# Fitting a nanobody to a LuxR family regulator

The target is a LuxR family transcriptional regulator from Filimonas, possibly just one domain of it. The site is a helix near the end of the chain, rich in alanine and isoleucine, together with the tail that follows.

Target sequence: MEKALRKQLIEEAKNKKSVMGVLSLKNTLTGKQYIEGSLNTDALVNRIRFSLKNGLLKNEALQKDWQELGESCFVFEVVHIVKRDEKLYTNYSKEIQKATTAVIAQQIISNGLLYNEL

Starting nanobody, 115 residues: EVQLVESGGGLVQAGESLRLSCAASGSIYNAKYVGWYRQPPGKQREGVAAILKGDDAFYAESVKGRFAISKANAKNTVYLQMNSLRPEDTAVYYCKVDKDKKPYWGQGTQVTVSS

A model of the two together, with the target as the first chain:
């Protein structure tokens, strides 16, 4: 995690606001990632973890790897933060979608492995 | 099954332009993404540009503002316009199409940029 991103995450936690942005769930054995944007990344982590633990995740490849390799092989990380601007009426859903697509595209350009079904 | 054939490479001077084409033997309309990669001499293949679903184009930082990727679905062809070429752009350029959960690669076309 970059120093600037870590500092942002600490500041968001101090203000007790949900962090919004782009989440990565990474298989640490293969480097394969699942990328998803959210208005509330903490809630997204909880939802994905719940789904995986109960065999309910629709992404079959990710569900299978989780069951075969175990939870300890996977890491959740916020890889991009979309900051709130308290004075602007911004469509954060569209900003998050754009940031998510950019993160995915960068993985494609770097020939990274993705669980995402595009 | 998709076959990809790149063309348009060659030898050019720094600052000049080239346009690469990638002809596909089948439809690329439903491809999950199309892209261009390059392999510089003695280096590993690296990504250059991609078009994802929704037709947004994305670029490696080293080529932003100089290269433009496009596609023509009706012609089953992917293009890479390369402007302001530099000696470090010298590489074999490969077209990639990811379709039906399979990556398809072309044979490559050589681009050489002299000082």

Numbering runs sequentially along each chain, without an antibody scheme. Every structure and binding outcome described here is computed rather than measured.

At the start, the binder's Y33 (CDR1) and L52 and F58 (CDR2) lie against the helix, while K32 (CDR1) meets the target's last residue, L118. Framework Y37 and G47 hydrogen-bond to the backbone of target I108 and I109, respectively, and K96 (CDR3) to target N111. Each trial mutates the best design so far, the parent.

## Trial 1: D100N

Carrying D100N, the binder is predicted to attach less firmly. This CDR3 aspartate has no steady partner on the target, yet the neutral amide leaves the nanobody without a reliable placement. The contacts don't explain why, and the starting design remains the parent.

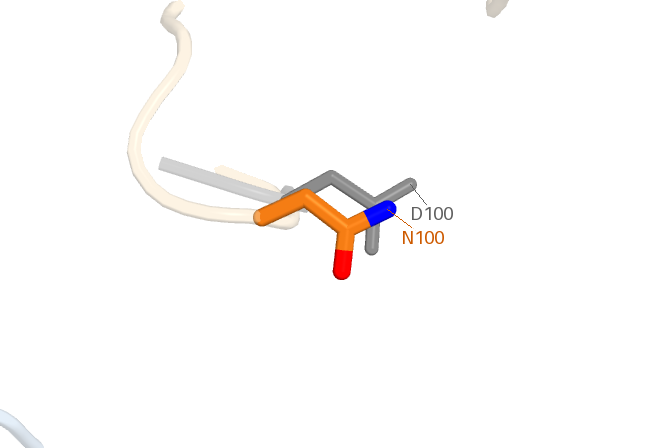
D100N is overlaid on the parent's pose, with the old side chain gray and the new one orange; target residues, blue in these views, are too distant to appear. Only one of the repeated predictions is pictured each time, with dashes for its possible hydrogen bonds; only those that persist from model to model count as bonds in the text.

## Trial 2: N30D, D98Y and K101H

In this model, N30D, D98Y and K101H appear to leave the binder better at binding. None of these positions, one in CDR1 and two in CDR3, touches the target consistently before or after. The effect may be indirect, through loop shape or charge, and no single mutation can take the credit. All three go forward in the new parent.

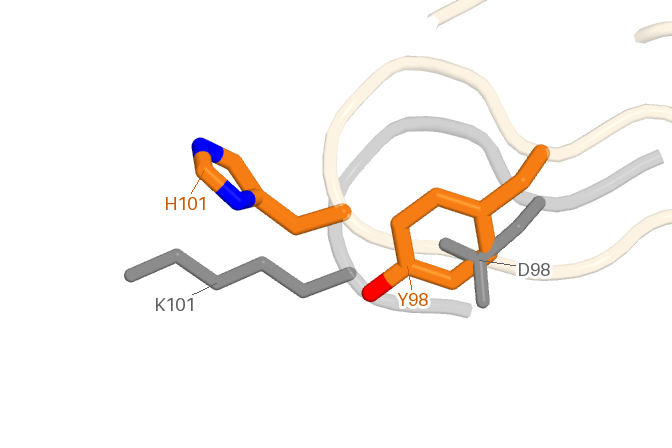
K101H and D98Y are shown, with no target residue near enough to draw.

## Trial 3: P103E

P103E seems to leave predicted affinity intact. The CDR3 proline makes no lasting contact, and the glutamate only grazes target N111, probably too lightly to matter. The parent stays.

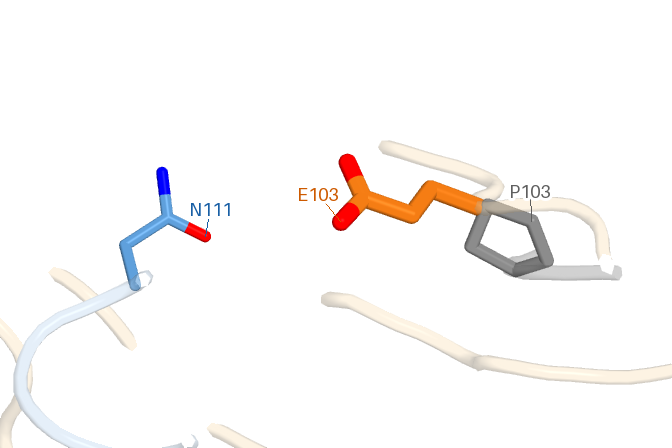
P103E is shown beside target N111.

## Trial 4: A57I

With A57I, predicted affinity decreases. Neither side chain at this CDR2 position engages the target, although neighbouring F58 gains contact with target I109. The bulkier, branched residue may disturb the loop, but the contacts give no clear cause. We keep alanine.

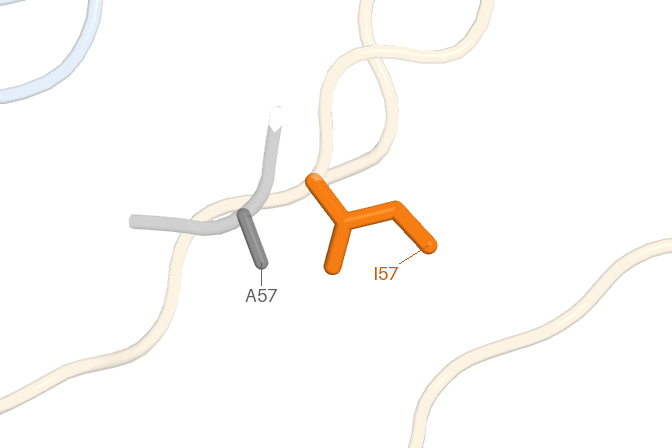
A57I is shown, with no target residue within drawing range.

## Trial 5: K32Y, L52V and Y59F

Carrying K32Y, L52V and Y59F, the binder is expected to attach far less firmly. In the parent, K32 meets target L118, L52 covers A105 and I108, and Y59 in CDR2 brushes Q106 and I109. The variant has no dependable pose. Valine may be too short to cover the helix, but the three effects cannot be separated, and all are dropped.

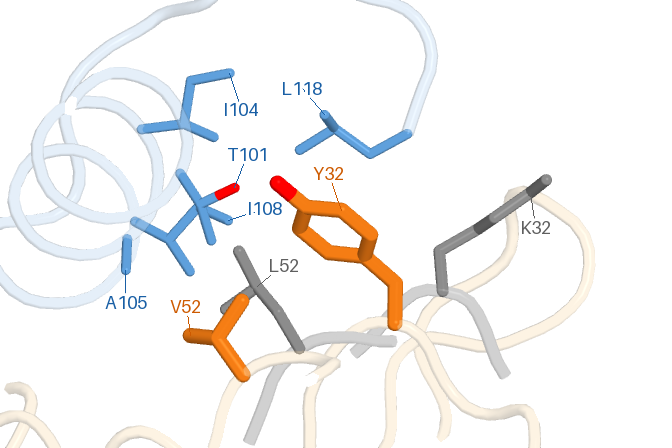
L52V and K32Y are shown with target T101, I104, A105, I108 and L118.

## Trial 6: F58H

In this model, F58H appears to leave the binder no better or worse at binding. Phenylalanine rests against target T101, A102 and A105; histidine loses the threonine but keeps both alanines. A smaller, more polar ring apparently covers their methyl groups well enough. The parent is unchanged.

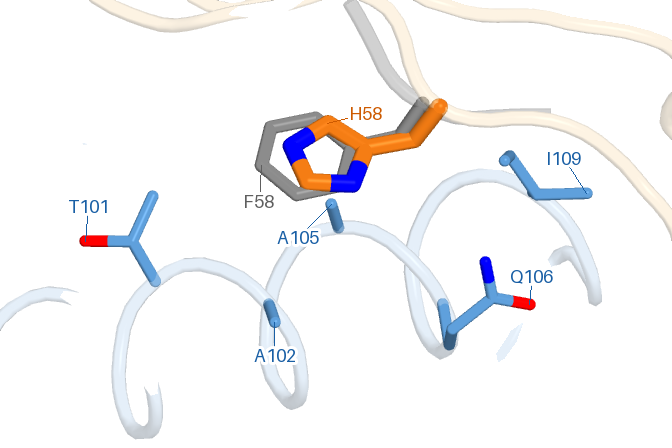
F58H is shown against target T101, A102, A105, Q106 and I109.

## Trial 7: F58Y

F58Y seems to make little difference to predicted affinity. Like histidine, tyrosine holds target A102 and A105 and lets go of T101. Its hydroxyl finds no hydrogen bond on the target, which suggests that the ring does the work. F58 stays.

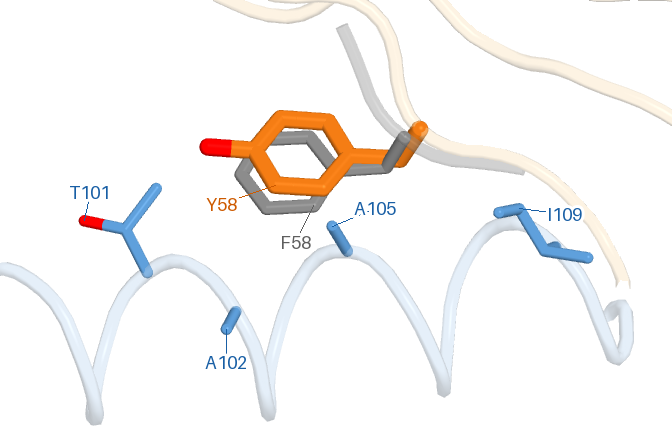
F58Y is shown against target T101, A102, A105 and I109.

## Trial 8: Y33V, A50R and F58L

With Y33V, A50R and F58L, predicted affinity falls sharply. Two rings go at once: Y33 from target I108 and L118, and F58 from T101, A102 and A105. Meanwhile CDR2's A50, which just reaches target I108 and I109, becomes long and charged beside a hydrophobic surface. Any of these could explain why no convincing complex forms, and none is kept.

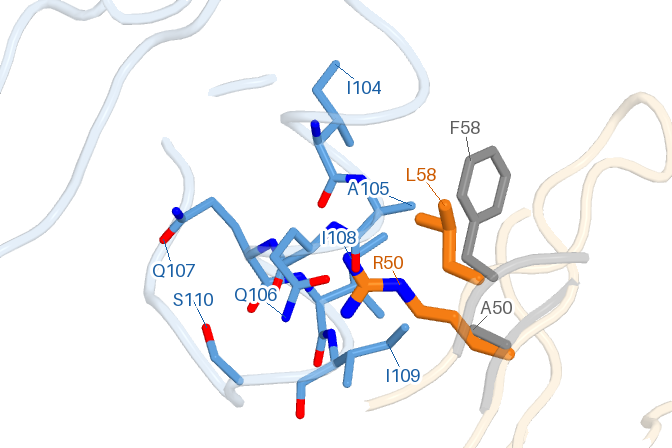
F58L and A50R are overlaid on the parent's pose, beside target I104 through S110.

## Trial 9: Y29S, H101R and K102R

Carrying Y29S, H101R and K102R, the binder is predicted to attach about as firmly as the parent. Positions 29 in CDR1 and 102 in CDR3 stay out of contact, while R101, unlike the histidine, forms a salt bridge with target E117. The cost of shedding water may cancel that attraction, or the other mutations may offset it. The parent stands.

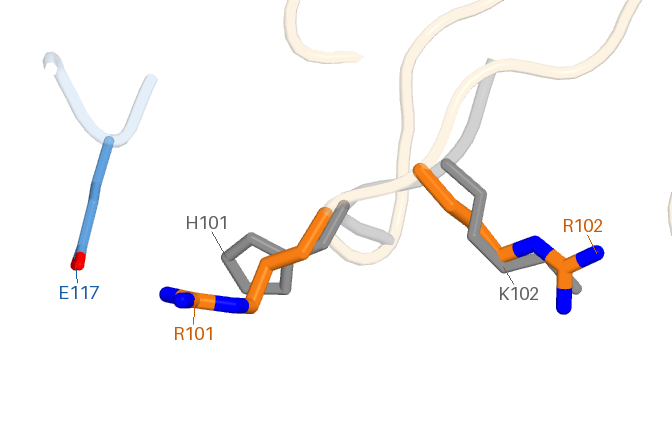
H101R and K102R are shown with target E117.

## Trial 10: F58V

In this model, F58V appears to leave the binder worse at binding. Valine keeps target A105 and picks up I109, but loses T101 and A102. Since histidine and tyrosine are tolerated, this stretch of helix seems to prefer a flat ring to a short, branched hydrophobe. We keep F58.

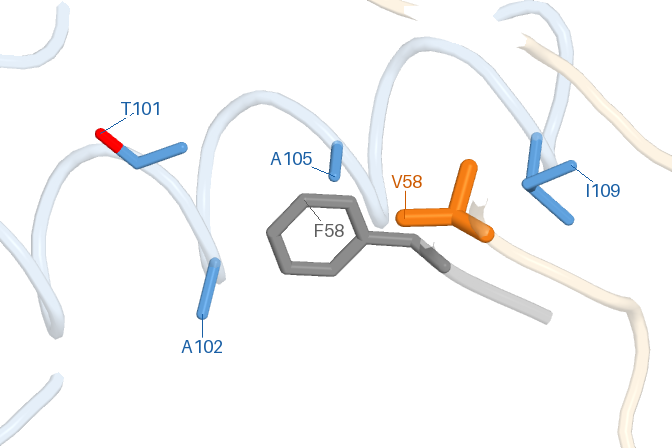
F58V is shown against target T101, A102, A105 and I109.

## Trial 11: Y33I

Y33I seems to diminish predicted affinity severely. Tyrosine lies against target I108 and L118, whereas the isoleucine variant cannot be placed with confidence. Hydrophobicity alone apparently does not replace tyrosine's shape and reach, which also fits the earlier variant containing Y33V. Tyrosine stays.

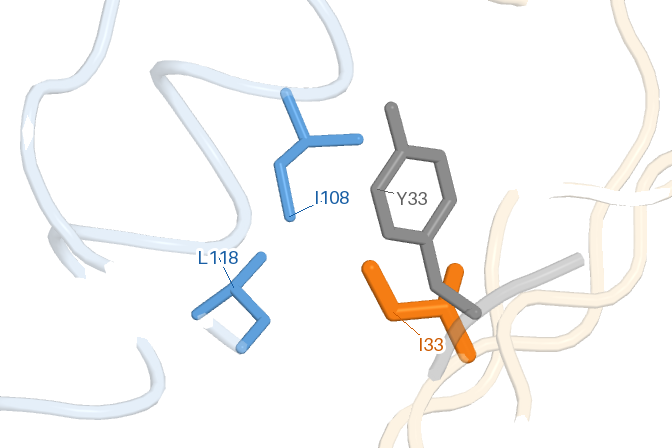
Y33I is shown with target I108 and L118.

## Trial 12: K32W

With K32W, predicted affinity increases greatly. Lysine meets only target L118, while tryptophan lies against L114, N116 and E117. CDR3 joins in: Y98 settles against E117, and D100 and H101 make backbone hydrogen bonds with it. Binder Y33 gives up target L118 and F58 gives up A102.

The broad indole probably gives the tail a surface to settle on, positioning it for CDR3. The tyrosine in trial 5 came with other mutations, so whether a smaller ring could serve is unknown. This variant becomes the parent.

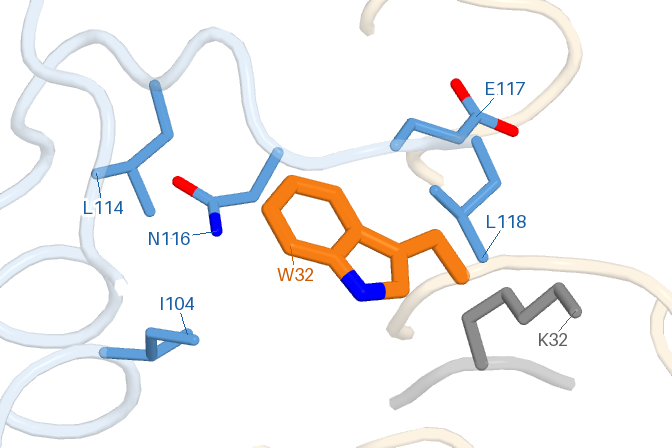
K32W is shown with target I104, L114, N116, E117 and L118.

## Trial 13: Y59R, K96N and H101N

Carrying Y59R, K96N and H101N, the binder is expected to attach much less firmly. In the parent, Y59 skims target I109, K96 hydrogen-bonds to N111, and H101 nestles against E117 and L118. The variant has no trustworthy pose. Asparagine may be too short at 96 or too narrow at 101, though Y59R could also be responsible. All three are discarded.

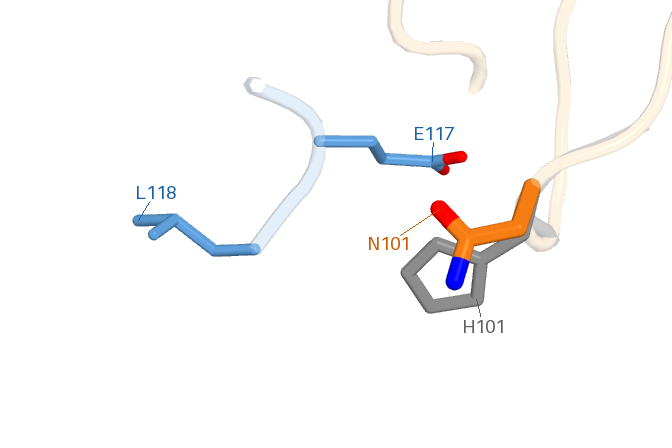
H101N is overlaid on the parent's pose, beside target E117 and L118.

## Trial 14: Y98F

In this model, Y98F appears to leave the binder worse at binding. Without the hydroxyl, close contact with target E117 fades to a light touch, although binder W32 gains L118. A polar ring tip plausibly suits the glutamate better, even though no hydrogen bond from it is evident. Y98 is retained.

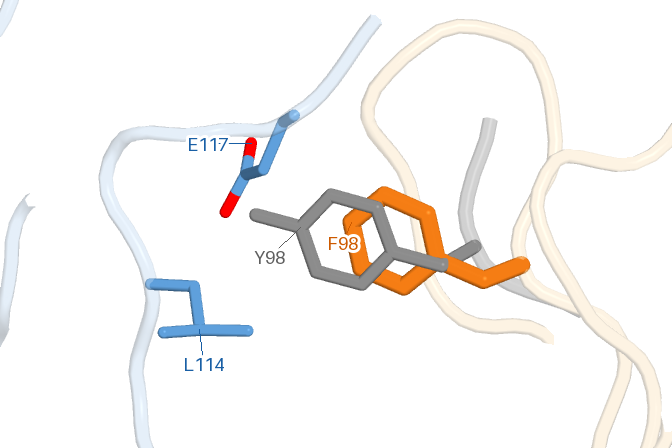
Y98F is shown with target L114 and E117.

## Trial 15: Y33W, D56S and D100E

Together, Y33W, D56S and D100E seem to diminish predicted affinity greatly. W33 still meets target I108, but S56 in CDR2 loses the aspartate's faint contact with T101, and E100 loses the backbone hydrogen bond to E117. Binder W32 slips from L114 and N116 to L118, and Y98 leaves E117. Much of the grip on the tail comes undone, perhaps through added bulk at 33 or length at 100. We keep the parent.

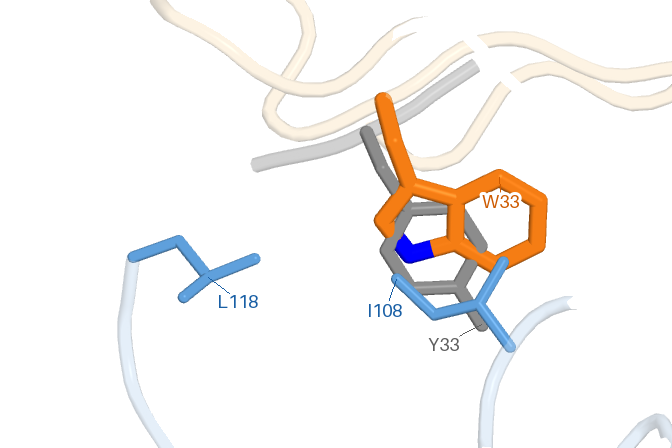
Y33W is shown with target I108 and L118.

## Trial 16: L52Y

With L52Y, predicted affinity increases. Leucine covers target A105 and I108; tyrosine keeps I108 and exchanges A105 for T101 and I104. Next door, binder K53 gains a hydrogen bond to T101. The longer ring probably spans more of the helix and helps seat CDR2. This mutation is kept.

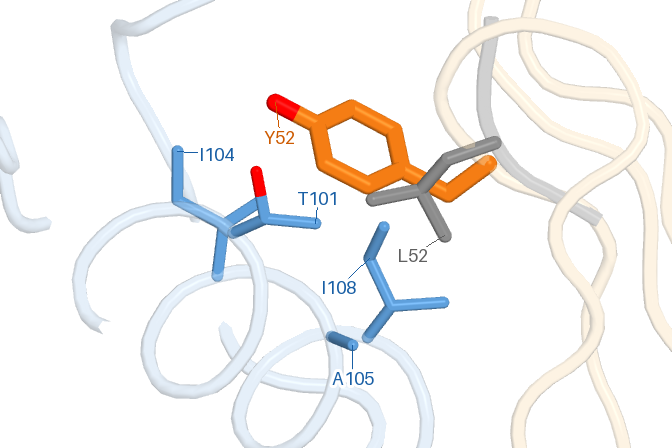
L52Y is shown against target T101, I104, A105 and I108.

## What this target wants from a binder

The best design carries N30D, K32W, L52Y, D98Y and K101H. It is predicted to bind far better than the start, with a confidently modelled interface.

Final sequence: EVQLVESGGGLVQAGESLRLSCAASGSIYDAWYVGWYRQPPGKQREGVAAIYKGDDAFYAESVKGRFAISKANAKNTVYLQMNSLRPEDTAVYYCKVYKDHKPYWGQGTQVTVSS

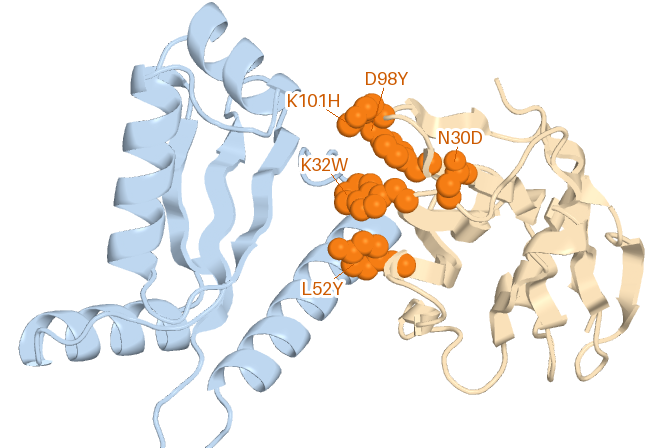
The final complex shows the target in pale blue and the binder in pale orange, with side chains that differ from the start as orange spheres.

Along the helix, the predictions favor aromatic side chains: Y33 on target I108, Y52 across T101, I104 and I108, and F58 on T101 and A105. Position 58 also accepts histidine or tyrosine, whereas every variant replacing Y33 fares far worse. Hydrogen bonds from binder Y37, G47, K53 and K96 accompany this packing, though none is tested alone.

At the tail, they favor tryptophan at 32, the largest single gain, against target L114, N116 and E117. Around E117 they prefer tyrosine to phenylalanine at 98, with D100 and H101 supplying backbone hydrogen bonds. D100 sits near a like charge, yet neither variant that replaces it does as well as its parent.

The predictions argue against short, branched side chains in place of the rings at 33 and 58, and against isoleucine at 57. They also caution against trusting one new contact: the variant with a salt bridge to E117 gains nothing, while both single mutations that improve the design also bring other binder residues into play.